A binder for this site has to cover exposed hydrocarbon while also accommodating the charged groups and backbone atoms around it. The target, a DUF1330 domain-containing protein from Pseudomonadota, presents a helix, stretches of strand and neighbouring loops, on which nonpolar side chains lie among arginines and acidic residues. The binder is a nanobody of 115 residues. All the structures and binding changes described here are computed predictions, not measurements.

Target sequence: MPAYVIGEVKILKPDELGAYGRMVAEAVARYGGRYLARGAEPFVFEGGPAHNVLLIEFPDGETARKWYASPEYQAAKKLREGKTNLRLCVIEP

Starting nanobody: QLQLVESGGGLVQAGGSMRLSCAASRNIINFALGWHRQAPGKQRELVAKIGSRSIDYADSVKGRFTISRDNTKNTVYLQMNSLKVEDTAVYYCAAFDRFWWDLYWGQGTQVTVSS

Predicted structure:
């Protein structure tokens, strides 16, 4: 059953992200994920201002967790430290 | 790669108006666009930004400046009204690729507001 990684991101320092965007995309692809949405600006019905949304489909939840823990993703994560506010989770519907 | 070229800058008297344009070398529909400025001896500051539907302005320009975009012409605009001497700066167009998270800058256009 597919698993879905859901993120909401506020970019604080877009000029300091460097290779982050490419590194995270490469890690996603390496672990069999695909972006269903990346950088999508939500239309807000409730809950105040929202930030850009990402949605990634993985083959299953185990694979999504392996991706998150992977050396490839963790290297990308270091590049965004202090430069974004990110809420990131995975669901297994 | 994305190339951005600003135009429309120059000399204008205080109280006047000016429109800046920024032409992109390719389709901008998936970009967030913005204008920044840098006055002599100051840090570069955000003036206005525009997403697919969201628009934000610096407090110092609210009510006087209007950002807009024309995706069919791959162009973003800054309409500047009621110009003040403190608006004197080099104005830079910026484009943020929402998919790859790359940031692109133009070379800038000088706006000089004389009293």

Numbering runs sequentially along each chain and follows no antibody scheme. The nanobody meets the target's Glu41 through CDR2 residues 52 to 54, while CDR3 spreads over the helix and nearby strands. Each mutant is compared with the template, meaning the best design up to that point, which is initially the starting nanobody.

As a variant of the template, the leucine 103 to glutamate mutant is predicted to be a far weaker binder. In CDR3, Leu103 rests against the target's Pro14 and Asp15, whereas the mutant cannot be placed on the target with confidence. A likely reason is that a carboxylate covers the proline ring poorly and brings negative charge close to an aspartate. Leucine stays.

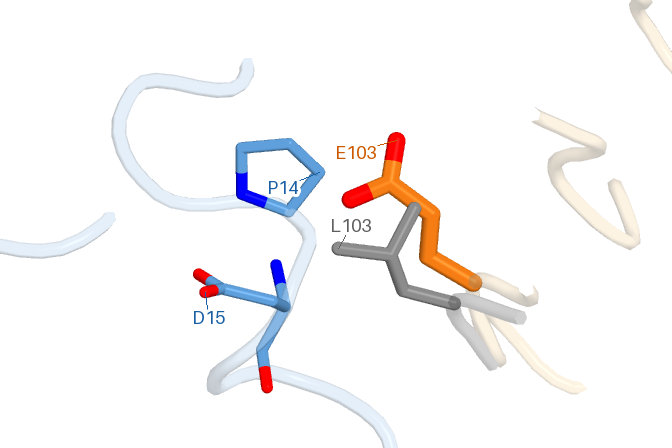
Leucine 103 to glutamate, with the old side chain in gray, the new one in orange and the target's Pro14 and Asp15 in blue. Throughout, dashed lines are the polar contacts of just the one model drawn; the discussion ignores those that don't recur across predictions.

Following the swap of alanine 32 to glutamate, the modelled complex shows essentially unchanged binding. Neither residue makes steady contact with the target from this CDR1 position, which probably explains why a new charge is tolerated. Elsewhere, the binder's Arg98 gains a hydrogen bond to the backbone of target Gly39, without evident benefit. The template keeps alanine, since a tie does not replace it.

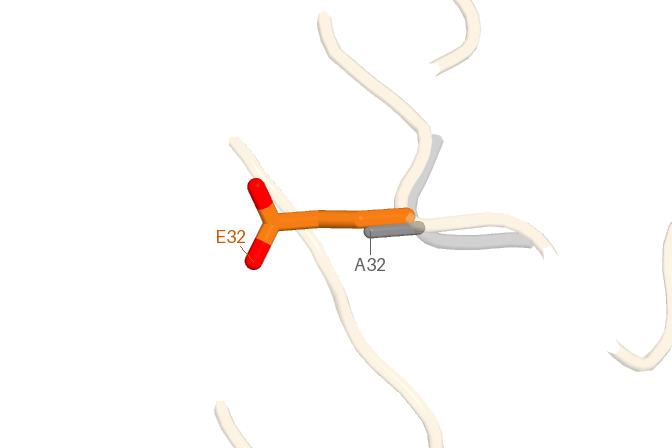
Alanine 32 to glutamate, with no target residue near enough to be drawn.

What glycine 51 to isoleucine produces is weaker predicted binding, and the swap is dropped. Gly51 in CDR2 only grazes the target's Glu41, and the mutant has no reliable bound arrangement, so contacts cannot settle the cause. Glycine needs little room and permits unusual backbone angles, and a branched side chain may crowd or reshape the loop.

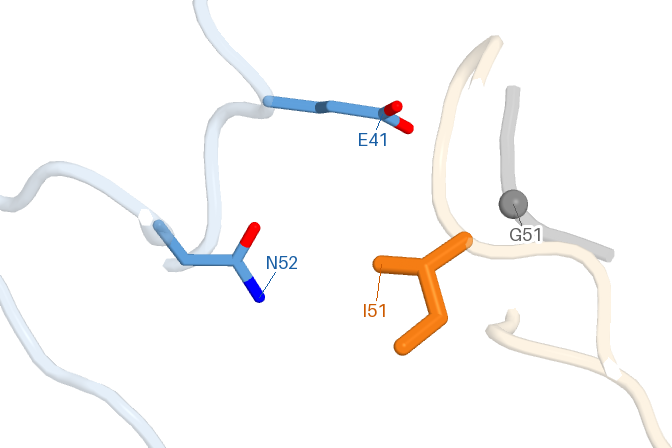
Glycine 51 to isoleucine, laid onto the template's pose, with the target's Glu41 and Asn52.

Where phenylalanine 96 is changed to valine, the binder's computed affinity falls steeply. The CDR3 ring lies against Ile11, Pro14 and Leu17, a nonpolar patch on the target, and with valine the binder's placement becomes uncertain. Valine is also hydrophobic, but is presumably too short to cover this surface. Phenylalanine remains.

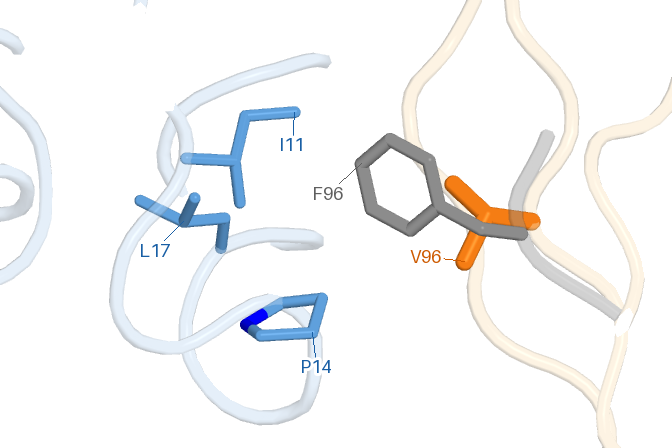
Phenylalanine 96 to valine, beside the target's Ile11, Pro14 and Leu17.

As far as predicted binding goes, phenylalanine 99 to tyrosine is neutral. Either CDR3 residue leans on the target's Arg38 and hydrogen bonds to it through the binder's backbone. The added hydroxyl appears to contribute nothing new, and the template is unchanged.

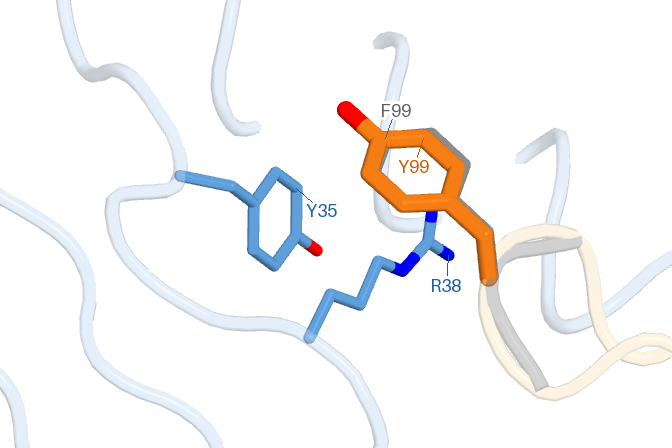
Phenylalanine 99 to tyrosine, with the target's Tyr35 and Arg38.

The arginine 53 to alanine mutant is expected to be about as effective a binder as the template. Arg53 in CDR2 hydrogen bonds to the backbone of target Glu41 and lies against Phe43. Alanine gives up the Phe43 contact but touches Glu41 and bonds to it through its own backbone, while a backbone hydrogen bond appears between binder Trp101 and target Gly18. The gains and losses may roughly cancel, and the swap is not kept.

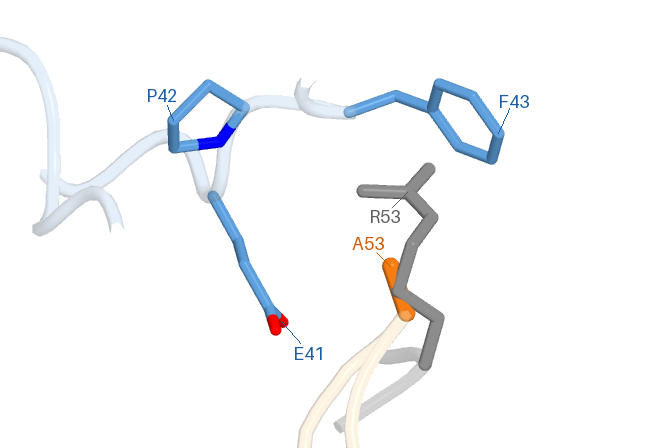
Arginine 53 to alanine, near the target's Glu41, Pro42 and Phe43.

After phenylalanine 99 is changed to glutamate, the complex shows much the same computed binding. Glutamate retains both the backbone hydrogen bond and the packing with target Arg38, which the binder's Trp100 now also touches. An acid beside an arginine might suggest a salt bridge, but none is modelled. The template stands.

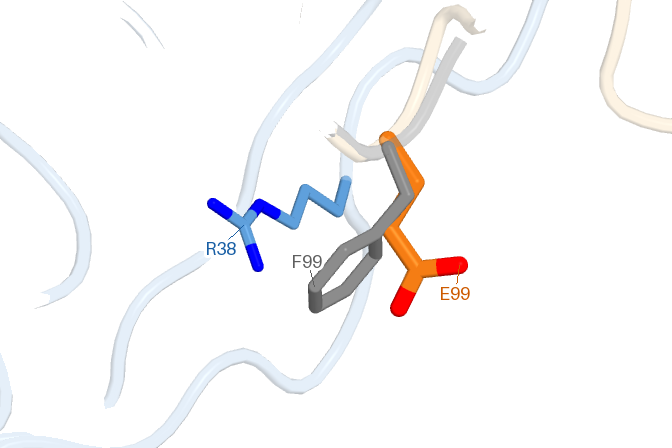
Phenylalanine 99 to glutamate, next to the target's Arg38.

Swapping aspartate 102 to tyrosine produces virtually unaltered binding in the prediction. Asp102 in CDR3 forms a salt bridge with Arg22 on the target's helix. Tyrosine hydrogen bonds to that arginine instead and sits against target Gly18, which also gains the backbone bond to binder Trp101. One set of interactions seems to substitute for the other, and aspartate stays.

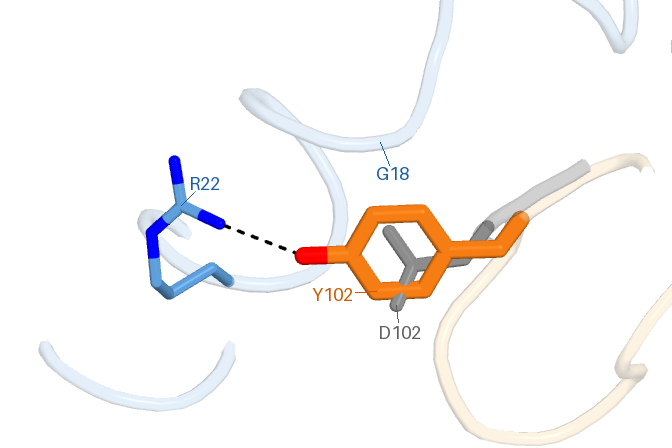
Aspartate 102 to tyrosine, with the target's Gly18 and Arg22.

Where phenylalanine 99 is changed to glutamine, predicted affinity is preserved. The backbone hydrogen bond to target Arg38 survives, although the packing against it goes. Elsewhere, binder Arg53 settles against target Glu41, binder Trp101 bonds to Gly18, and binder Trp100 loses touch with Arg22. The swap is not adopted, but it suggests that the backbone matters more than the ring at position 99.

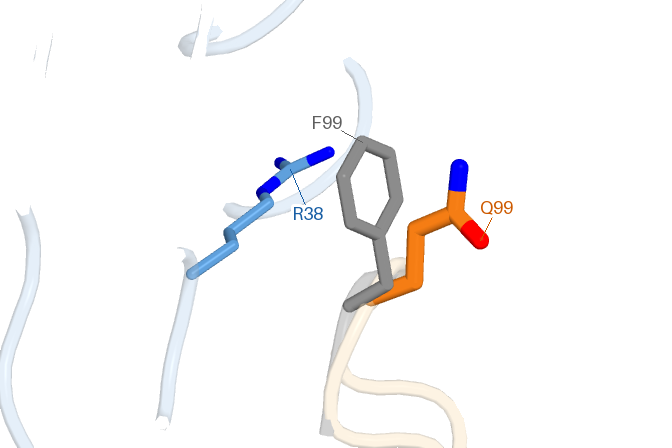
Phenylalanine 99 to glutamine, beside the target's Arg38.

For modelled binding, aspartate 102 to asparagine is neutral and leaves the template as it is. The amide has nearly the shape of the acid but no charge, and the salt bridge gives way to faint contact with target Gly18 and Arg22. Binder Trp100 also leaves Arg22, while Trp101 gains its backbone bond to Gly18. Salt bridges at a protein surface compete with water, so this one may yield little net gain.

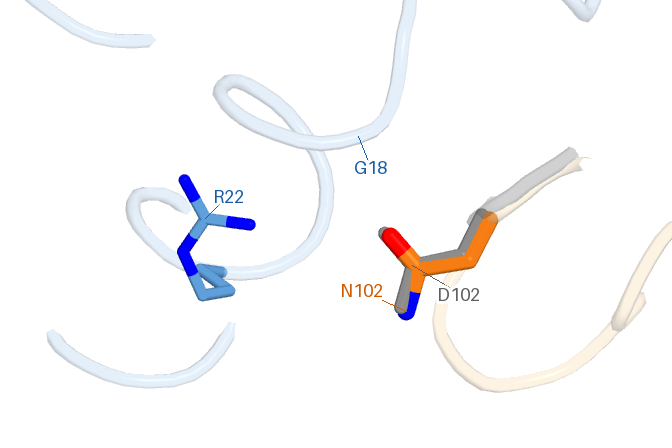
Aspartate 102 to asparagine, near the target's Gly18 and Arg22.

Compared with the template, the tryptophan 100 to lysine mutant is predicted to be a weaker binder. The CDR3 indole lies against target Arg22, whereas lysine only skims Gly18 and Gly21. The binder's Arg98 also loses its salt bridge to target Glu41, though Arg53 gains packing there. A broad aromatic face plausibly suits an arginine better than another flexible cation does, and tryptophan is retained.

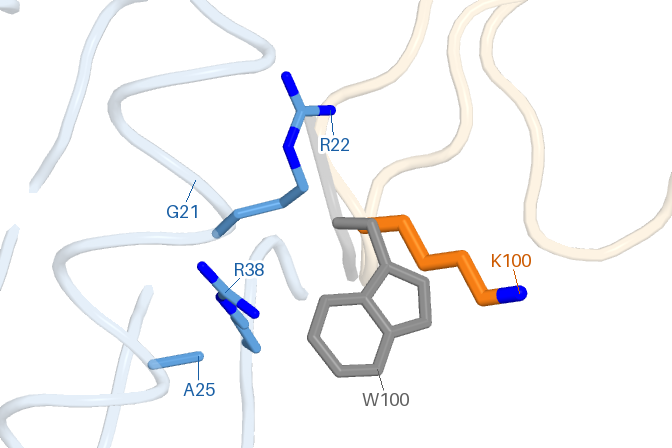
Tryptophan 100 to lysine, with the target's Gly21, Arg22, Ala25 and Arg38.

Following the swap of arginine 53 to tyrosine, the modelled complex shows improved binding. Arginine's packing is limited to target Phe43, but tyrosine spreads across Glu41, Pro42 and Phe43 and bonds to Glu41 through its backbone. Binder Ser52 loses a hydrogen bond to Glu41, and binder Trp101 gains the backbone bond to Gly18. The wider coverage by a rigid ring is the likely advantage. This mutant becomes the template.

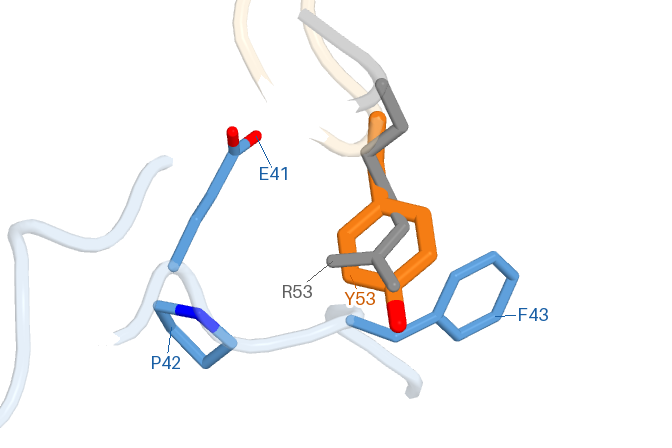
Arginine 53 to tyrosine, beside the target's Glu41, Pro42 and Phe43.

What tyrosine 53 to asparagine produces is weaker computed binding. Asparagine keeps the contacts with target Glu41 and Phe43 and adds a hydrogen bond to the Glu41 backbone, but no longer reaches Pro42. Binder Ser52 trades packing against Glu41 for a hydrogen bond to it. Extra hydrogen bonds apparently do not repay the loss of the ring, perhaps because those groups are already well served by water. Tyr53 stays.

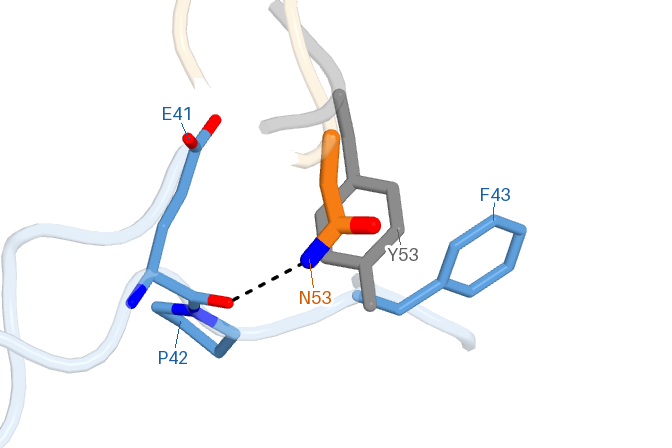
Tyrosine 53 to asparagine, with the target's Glu41, Pro42 and Phe43.

Where arginine 98 is changed to asparagine, the expected affinity holds steady. In this template, Arg98 in CDR3 simply rests against target Gly39, and asparagine does the same. That contact seems to need neither a long side chain nor a positive charge. The template keeps arginine.

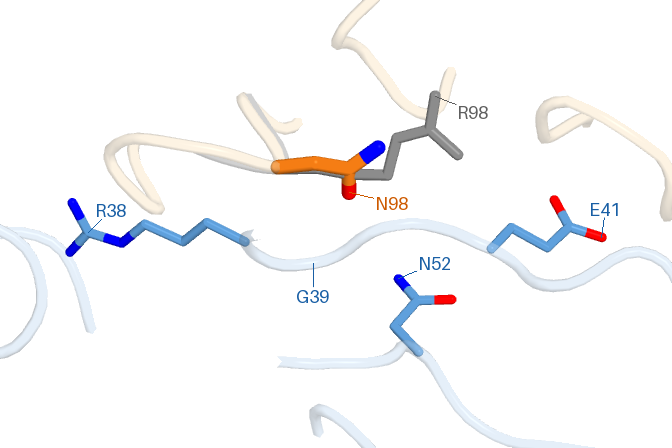
Arginine 98 to asparagine, among the target's Arg38, Gly39, Glu41 and Asn52.

As far as binding the target goes, aspartate 102 to leucine is predicted to be neutral. Leucine cannot form the salt bridge with target Arg22 and merely brushes Gly18, while binder Trp100 loses its own contact with Arg22. Tolerance of a pure hydrocarbon strengthens the inference that this charge pair is dispensable. The swap is not carried forward.

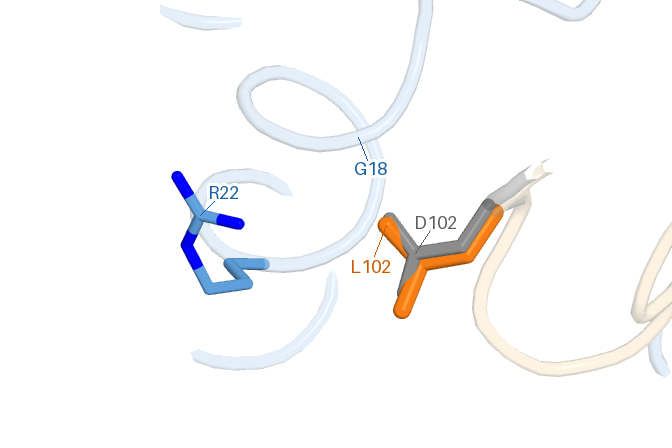
Aspartate 102 to leucine, with the target's Gly18 and Arg22.

As a variant of the template, the phenylalanine 96 to isoleucine mutant is a far weaker binder in the prediction. Here phenylalanine touches target Ile11 and Pro14, but isoleucine reaches only Pro14, and the backbone bond between binder Trp101 and target Gly18 disappears. Taken with valine, this suggests that the patch needs the reach and flat shape of the ring, which the template retains.

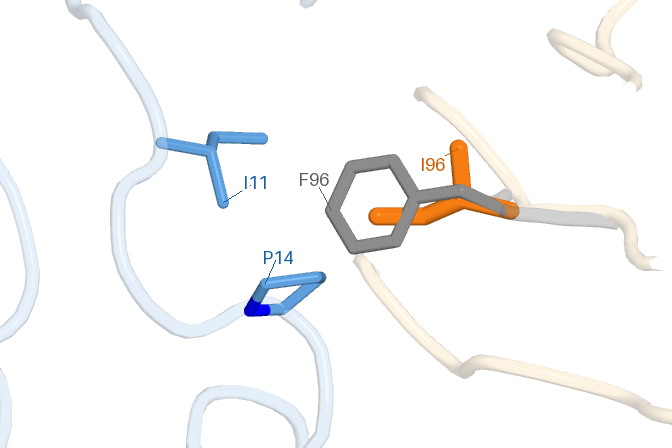
Phenylalanine 96 to isoleucine, next to the target's Ile11 and Pro14.

Following the swap of tryptophan 101 to leucine, the complex shows improved predicted binding. The CDR3 tryptophan contacts the target's Val9, Ile11, Leu17, Tyr20 and Thr84. Leucine confines itself to the helix, against Leu17, Tyr20 and Gly21, and keeps the backbone bond to Gly18. It may fit there more comfortably than the bulky indole, so touching more of the target is not always an advantage. Leu101 joins Tyr53 in the template.

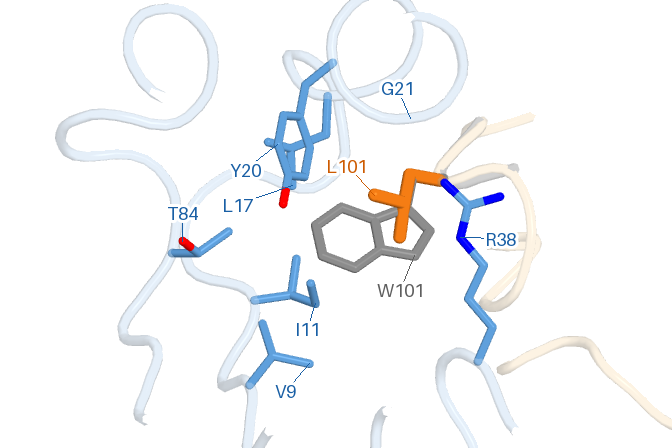
Tryptophan 101 to leucine, with the target's Val9, Ile11, Leu17, Tyr20, Gly21, Arg38 and Thr84.

Changing phenylalanine 99 to alanine produces tighter modelled binding. Alanine preserves the backbone hydrogen bond and the packing with target Arg38, and binder Trp100 now lies against that arginine too. A small side chain may leave its neighbour more room. However, the glutamate mutant gains the same Trp100 contact on an earlier template without improving, so that contact alone is not a full explanation. Ala99 enters the template.

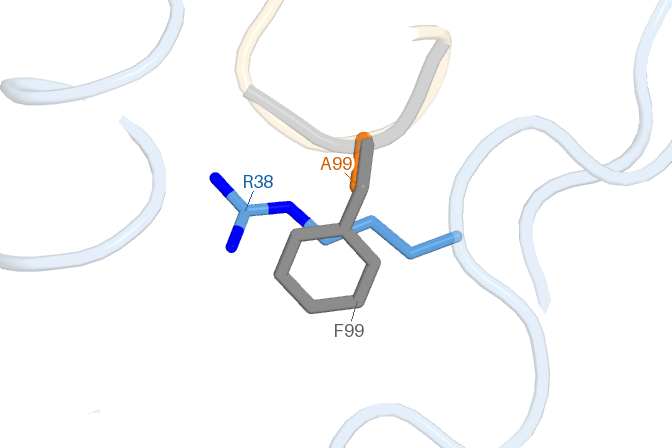
Phenylalanine 99 to alanine, beside the target's Arg38.

Where aspartate 102 is changed to glutamine, computed affinity is preserved. The salt bridge to target Arg22 is replaced by glancing contact with Gly18 and Arg22, again suggesting that little depends on this side chain. Aspartate remains.

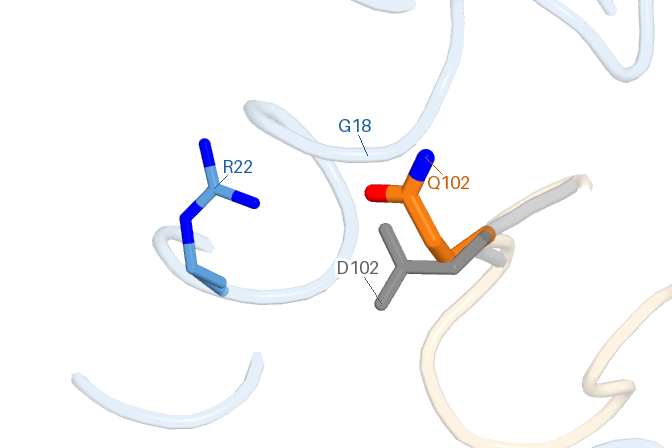
Aspartate 102 to glutamine, near the target's Gly18 and Arg22.

The best design of the series combines arginine 53 to tyrosine, tryptophan 101 to leucine and phenylalanine 99 to alanine. It is predicted to bind far better than the starting nanobody, and its interface is modelled with confidence.

Final nanobody: QLQLVESGGGLVQAGGSMRLSCAASRNIINFALGWHRQAPGKQRELVAKIGSYSIDYADSVKGRFTISRDNTKNTVYLQMNSLKVEDTAVYYCAAFDRAWLDLYWGQGTQVTVSS

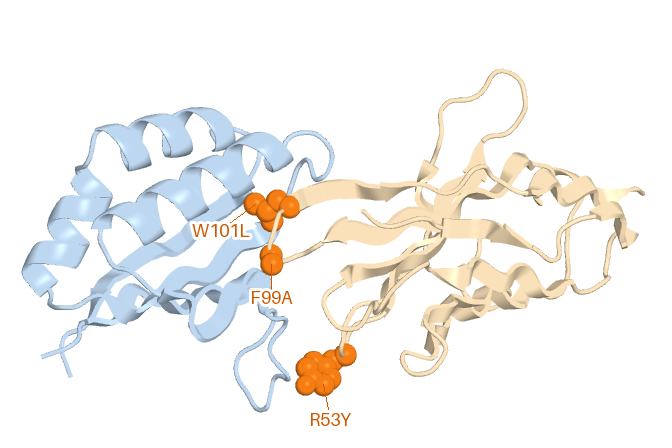
The whole final complex, with the target in pale blue, the binder in pale orange and the changed side chains Tyr53, Ala99 and Leu101 as orange spheres.

The predictions favor a binder whose CDR3 matches nonpolar side chains to the shape of each target patch. That means phenylalanine at 96 against Ile11 and Pro14, leucine at 103 against Pro14 and Asp15, and leucine in preference to tryptophan at 101 along the helix. Tryptophan at 100 covers the target's Arg22, Ala25 and Arg38, while a small alanine at 99 suffices for the backbone bond to Arg38. In CDR2, the favored arrangement has the backbone of residues 52 to 54 hydrogen bonding to target Glu41, with tyrosine at 53 extending over Pro42 and Phe43.

Binder positions 32, 98 and 102 tolerate the replacements tried, and charge there seems to count for little. The swaps to avoid, according to the predictions, are a smaller branched side chain at 96, an acid at 103, lysine at 100, a bulky branched residue in place of Gly51 and a short amide in place of Tyr53.